Q: The target is a DUF6950 domain-containing protein from Rhodobacterales: MKPLYVMMHRWAATPFVWGESDCCLCLADWYNHVHGKDPAAHLRGQYCDALSCQRLCGWFSDPVTVIENCLETVGGRPLIDAPALGDVGVILIRSKDDDRPLPAGAIWLGDCWGCKGPTGATTINAQATRSLAVWGIGYEG

The starting minibinder is: QKESSDEEDFKGISEFIERIEDDDFSDDSSSYSFFKAQFDQLYIELIKEIKRSGNRKLFRKFRDFVKKYSNSPELKKALQ

Backbone model:
Amino acid sequence: MKPLYVMMHRWAATPFVWGESDCCLCLADWYNHVHGKDPAAHLRGQYCDALSCQRLCGWFSDPVTVIENCLETVGGRPLIDAPALGDVGVILIRSKDDDRPLPAGAIWLGDCWGCKGPTGATTINAQATRSLAVWGIGYEG
Amino acid sequence: QKESSDEEDFKGISEFIERIEDDDFSDDSSSYSFFKAQFDQLYIELIKEIKRSGNRKLFRKFRDFVKKYSNSPELKKALQ
Repeated sequence: MKPLYVMMHRWAATPFVWGESDCCLCLADWYNHVHGKDPAAHLRGQYCDALSCQRLCGWFSDPVTVIENCLETVGGRPLIDAPALGDVGVILIRSKDDDRPLPAGAIWLGDCWGCKGPTGATTINAQATRSLAVWGIGYEG
Repeated sequence: QKESSDEEDFKGISEFIERIEDDDFSDDSSSYSFFKAQFDQLYIELIKEIKRSGNRKLFRKFRDFVKKYSNSPELKKALQ
């Protein structure tokens, strides 16, 4: 609980920079805090904008595979049906005003999802989204 | 080589959107604009690259895809 609030505050306070502190790498930062291993070491500093991120790993077109591949570099984590506090997921976001369902990487905060983006950090109600995948991180387990 | 990369990028993003079943969820998230900005940034960067490459067929595919799936004024402007 307390470490997650510290992490979310840090996300909100840290400028969004592709390849340094972004929506993908922030998930790896959390994993690294919990386990002391960096699942995204191979990605850091290797891209500098959205297009180079997509070309390097496919974040925008297949974030589930990106996260799976990252986790495999540090021993893997199980896919699970329901998140526990601190678990990582890929969720889908939709709007009436745009017909594109958009994937987002997120961390389960106990009753909502926490995300990092260009303007800081936000939370997403569980009822406003659907998960494509959830990985058990073992923060409280 | 460059045309192949642009084609692959478009294929990846378009196929992801096309795979999502409409009945998977129906909710409207107030935070959508937070994520939309990141995707529009990618789309605009790719559109600019396709324009510079002169690949008119891919540009038309991208424009048609955006018209089908998005009402974003930023994307419409980039596709002019």

A: All structures and effects here are computed predictions, not measurements.

Q: The first trial is D27S+Y43R+L46V. The binder's loop residue Asp27 grazes the target's Arg94 and Ala128; in helix 2, Tyr43 rests on target Arg100 and Leu46 brushes Leu51 and Arg55. What happens to the complex's predicted strength?

A: It falls sharply, and no reliable pose emerges. Arg43 might repel target Arg100, but no change is isolated.

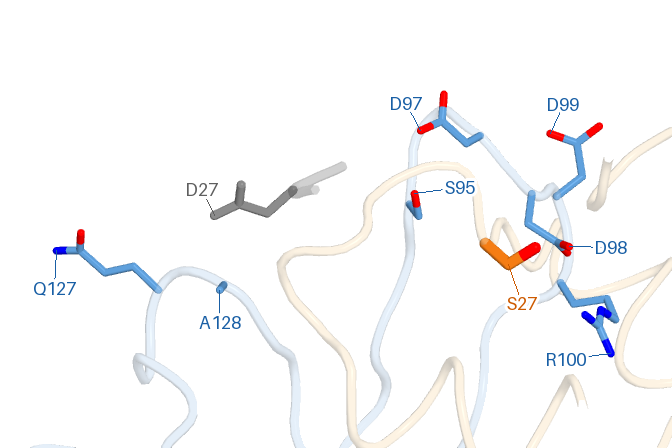
D27S overlaid on the earlier pose near target Ser95 and Gln127, with the old side chain gray, the new orange and the target's residues blue. Each close-up shows one of several predicted models, with close polar atoms joined by dashes; a bond that most other predictions lack is treated as absent in the text.

Q: Does S26G+F35I+S70V improve the fit? In helix 2, Phe35 contacts target Ile93, Ala104, Cys115 and Ile124. In the loops, Ser26 has no steady partner and Ser70 hydrogen-bonds to target Asp98 and Arg100.

A: Yes, predicted binding improves, making this the best design so far. Gly26 skims target Arg94, Gln127 and Ala128, Ile35 keeps only Ala104, and Val70 disengages. Helix 1 gains backbone hydrogen bonds to target Arg100. Glycine's flexibility may help the binder settle, though credit cannot be assigned.

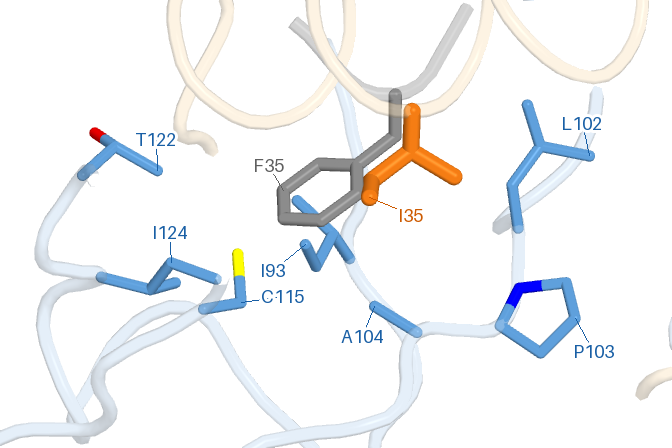
F35I among target Ile93, Ala104, Cys115 and Ile124.

Q: In helix 1, Asp6 pairs with target Arg55 and Arg19 grazes Arg100; the loop's Glu21 pairs with target Arg130. Is predicted binding preserved, improved or reduced by D6K+R19V+E21R?

A: Greatly reduced. Both salt bridges vanish, and all three new residues make only glancing contact. Placing positive charges beside arginines is the likely cost.

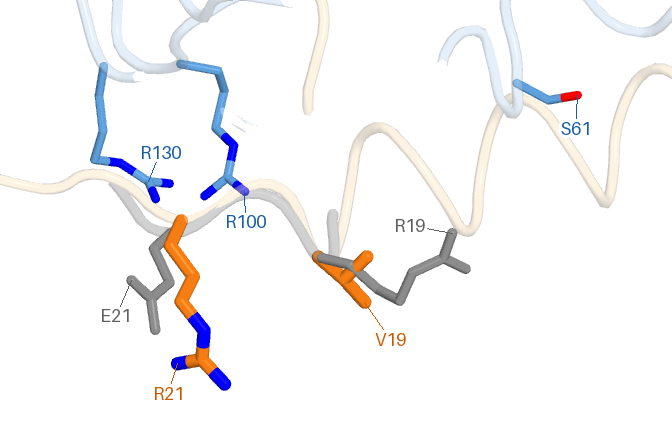
E21R and R19V near target Arg100 and Arg130.

Q: In helix 2, Tyr32 lies against target Ile93, Leu102 and the loop between them, Leu42 against Ala50, Leu51 and Phe60, and Glu49 against Leu51. What is expected of Y32K+L42A+E49P?

A: Much weaker binding, with no dependable placement. Losing the ring, shrinking the leucine or putting proline in a helix could each contribute.

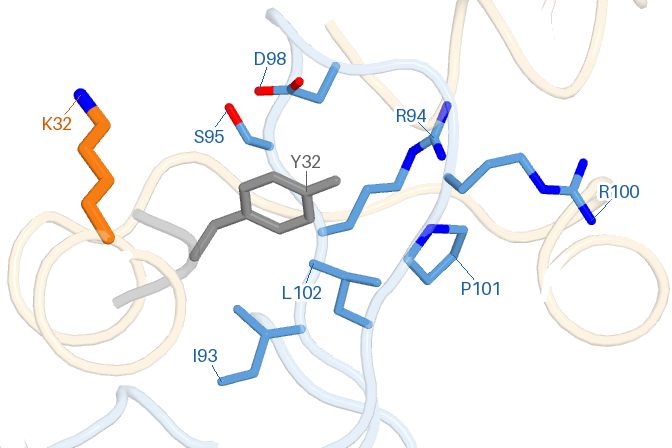
Y32K overlaid on the earlier pose beside target Ile93, Arg100 and Leu102.

Q: In helix 1, Gly12 and Arg19 lightly touch target Ser61 and Arg100 respectively, while Leu42 occupies its nonpolar patch. What does G12L+R19Y+L42W do to the complex?

A: It is predicted to weaken it. Leu12 meets target Ser61, Tyr19 brushes Leu132, and Trp42 trades Ala50 for Gln54. Helix 1 loses its backbone bonds to target Arg100, perhaps displaced by the added bulk.

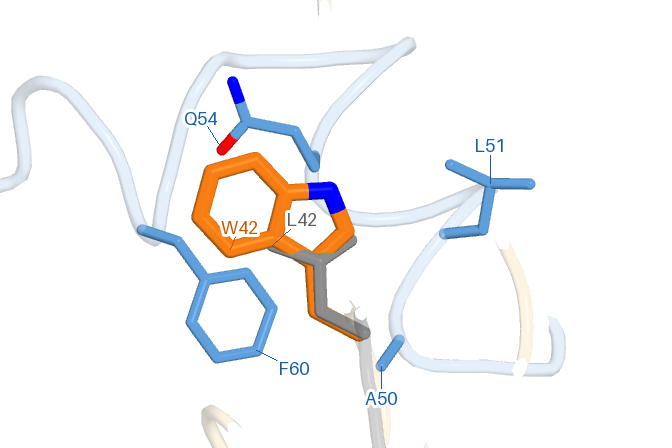
L42W against target Leu51, Gln54 and Phe60.

Q: The binder's loop residue Asp23 forms a salt bridge with target Arg130. Does D23I improve complementarity?

A: No, predicted binding worsens greatly. Ile23 lies against target Leu92 and Arg130, but nonpolar contact apparently cannot replace the charge pair. Helix 1 also loses bonds to target Arg100.

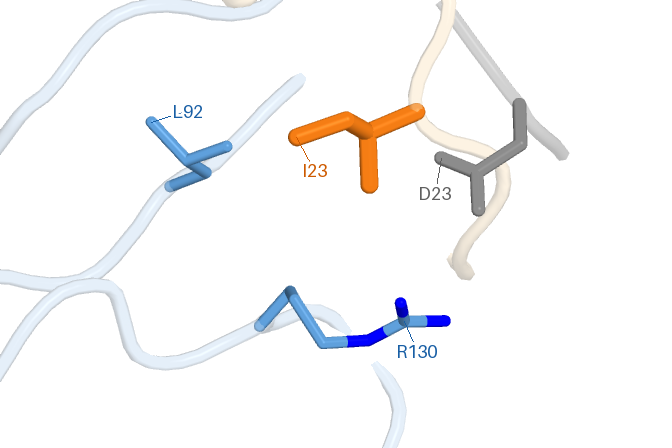
D23I beside target Leu92 and Arg130.

Q: Binder Leu46 only brushes target Leu51. Does L46D preserve, improve or reduce predicted binding?

A: It reduces it drastically, leaving no trustworthy pose. So faint a contact doesn't explain that; the leucine may support the binder's fold, or the acid may repel target Asp49.

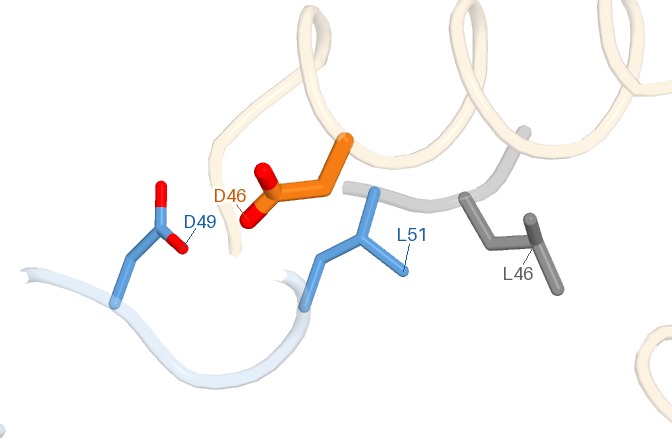
L46D overlaid on the earlier pose near target Asp49 and Leu51.

Q: Asp23 pairs with target Arg130, loop residue Phe25 nestles among Leu92, Arg94, Pro101 and neighbours, and Phe39 in helix 2 meets Phe60, Leu102 and Pro103. What is the expected effect of D23E+F25V+F39Y?

A: Diminished binding. Glu23 keeps the salt bridge and Tyr39 adds a hydrogen bond to target Phe60's backbone, but Val25 loses Pro101, Ala128 and Thr129. The smaller side chain plausibly underfills that site.

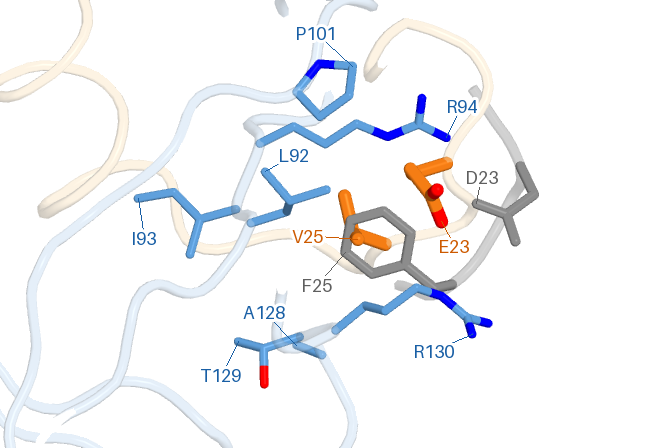
F25V and D23E near target Leu92, Arg94 and Arg130.

Q: Ser31 in helix 2 touches target Ile93 and Ile124, while Phe39 and Leu42 flank target Phe60. How does S31E+F39Y+L42M affect predicted strength?

A: Nothing notable happens, so the changes are not kept. Glu31 also reaches target Cys115 and Thr122, Tyr39 again bonds to Phe60's backbone, and Met42 retains leucine's partners. Each seems tolerated, unless their effects cancel.

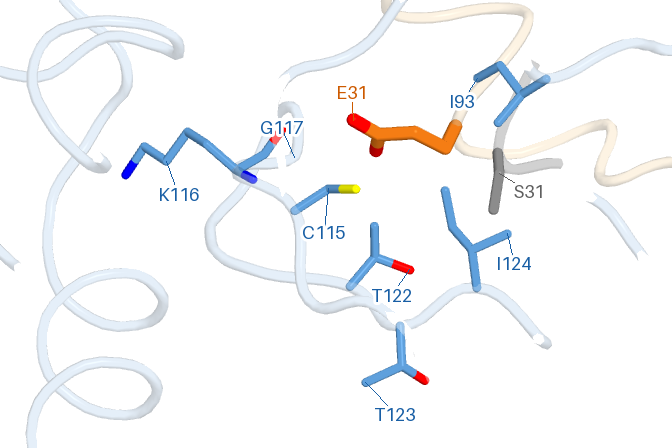
S31E near target Ile93, Cys115, Thr122 and Ile124.

Q: Tyr32 and Lys36 in helix 2 both touch target Asp98 and Leu102, and Leu42 covers Ala50, Leu51 and Phe60. Does Y32W+K36Y+L42D improve the fit?

A: No, predicted binding is far worse and the pose uncertain. Aspartate on a nonpolar patch is one suspect, crowding by larger rings another.

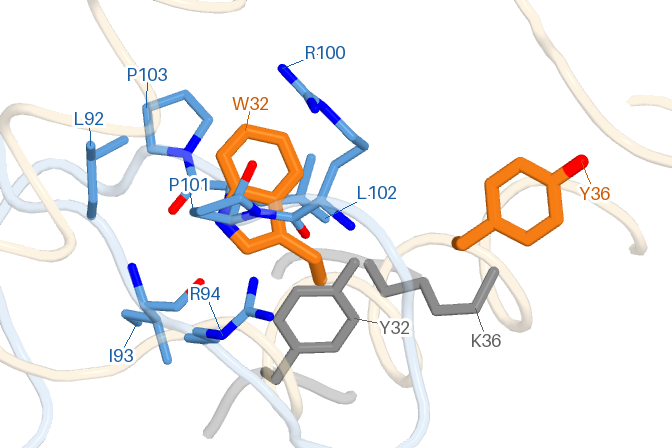
Y32W and K36Y overlaid on the earlier pose near target Ile93, Arg100 and Leu102.

Q: In helix 1, Gly12 skims target Ser61 and Phe16 contacts Ser61 and Pro103; Leu42 sits against Leu51 and its neighbours. Is predicted binding preserved, improved or reduced by G12Y+F16I+L42M?

A: Greatly reduced. Tyr12 meets target Ser61, Ile16 loses Pro103, and Met42 keeps the same partners. Methionine appeared in a neutral trial, so the helix 1 changes look more responsible.

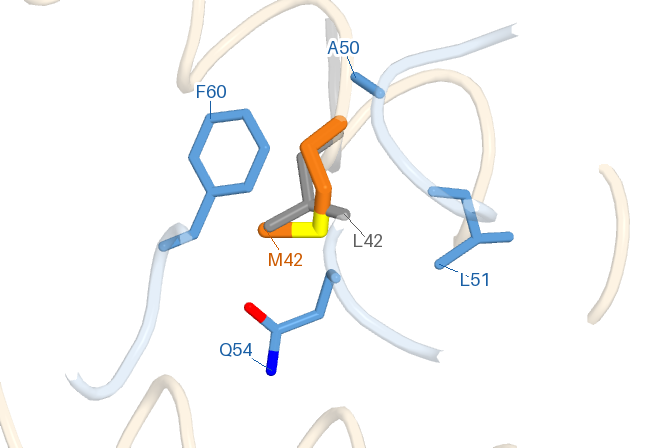
L42M against target Ala50, Leu51 and Phe60.

Q: The loop's Asp28 shares a backbone hydrogen bond with target Arg94, Lys36 touches Asp98 and Leu102, and Leu42 lies on its nonpolar patch. What is expected of D28G+K36R+L42S?

A: Far weaker binding, without a convincing pose. Alanine, aspartate and serine at 42 have all accompanied this result, suggesting a need for nonpolar bulk, though none came alone.

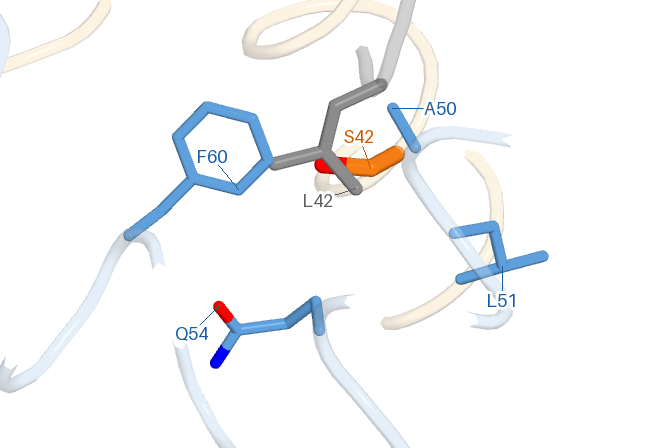
L42S near target Ala50, Leu51 and Phe60.

Q: Binder Phe39 spans target Phe60, Leu102 and Pro103. What does F39L do to the complex?

A: It is predicted to weaken it. Leu39 reaches only target Phe60, probably being too small to bridge the site.

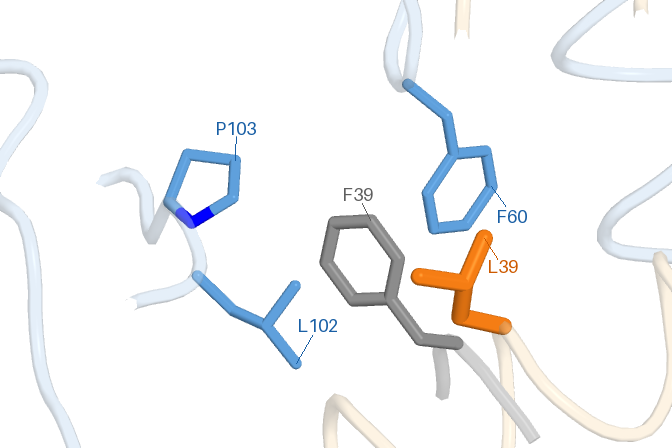
F39L beside target Phe60, Leu102 and Pro103.

Q: Does F39W, replacing the same ring against those partners, improve complementarity?

A: Yes, predicted binding improves, and this becomes the best design so far. Trp39 keeps all three partners, and binder Asp27 gains a salt bridge with target Arg94. The broader ring probably fills the site better.

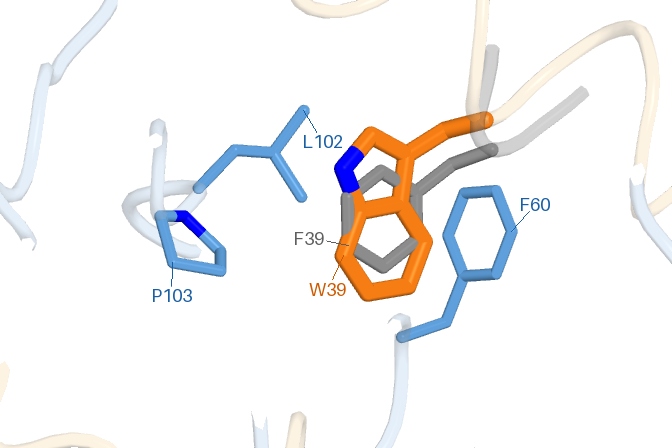
F39W beside target Phe60, Leu102 and Pro103.

Q: The binder's loop residue Ile20 rests on target Leu92 and Pro101. Does I20D preserve, improve or reduce predicted binding?

A: It reduces it greatly. Asp20 pairs with target Arg130 but abandons both nonpolar partners, and binder Phe16 loses Ser61 and Pro63. Even in this acidic loop, a hydrophobic anchor seems necessary.

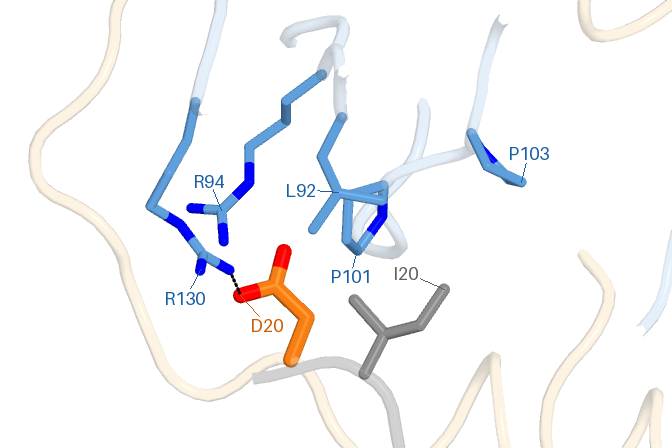
I20D near target Leu92, Pro101 and Arg130.

Q: Binder Lys36 now forms a salt bridge with target Asp98 and leans on Leu102. What is the expected effect of K36A?

A: Diminished binding. Ala36 merely grazes target Leu102, so both lysine's charge and its reach probably help.

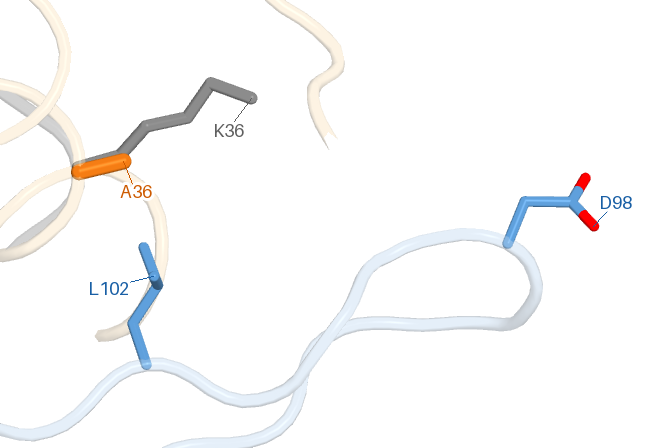
K36A near target Asp98 and Leu102.

Q: Binder Phe16 contacts target Ser61, Pro63 and Pro103. In helix 2, Gln38 sits among target Trp18, Cys23, Phe60 and Pro118 and hydrogen-bonds to Trp59, while Tyr43 has no steady partner. What does F16G+Q38M+Y43L do to predicted strength?

A: It lowers it. Gly16 only brushes target Ser61, Met38 adds target Phe16 and Gly117 but loses the hydrogen bond, and Leu43 stays unengaged. The missing ring or bond could be responsible.

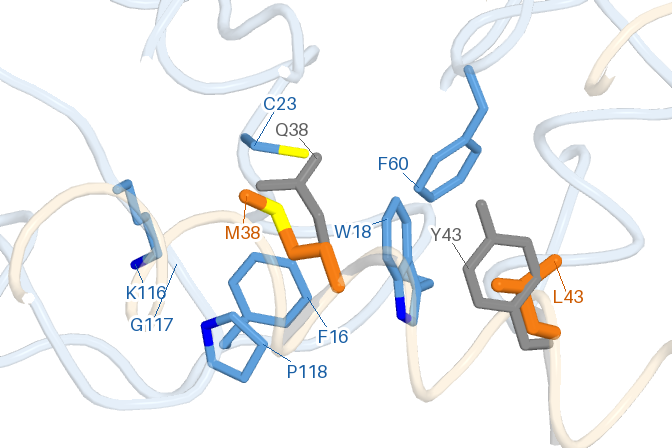
Q38M and Y43L, with target Trp18, Cys23, Phe60 and Pro118.

Q: Which design is best overall?

A: The one carrying S26G+F35I+S70V+F39W, predicted to bind far better than the start: QKESSDEEDFKGISEFIERIEDDDFGDDSSSYSFIKAQWDQLYIELIKEIKRSGNRKLFRKFRDFVKKYVNSPELKKALQ

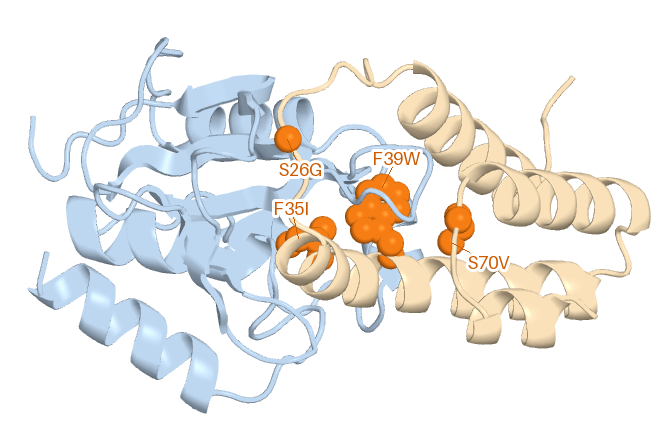
The final complex, with the target pale blue, the binder pale orange and the changed side chains as orange spheres.

Q: What does this target want from a binder?

A: The predictions favor a large aromatic at binder position 39, with tryptophan the best tried, against target Phe60, Leu102 and Pro103. They also favor hydrophobic Ile20 on target Leu92 and Pro101, an acid at 23 facing Arg130, and Lys36 facing Asp98.

Less certainly, since these changed only in combination, they favor rings at 16, 25 and 32, leucine or methionine at 42, and acids at 6 and 21 opposite the target's arginines. They disfavor aspartate at 20 or 46 and, more tentatively, bulk at 12, small or polar residues at 42, and positive charges facing those arginines.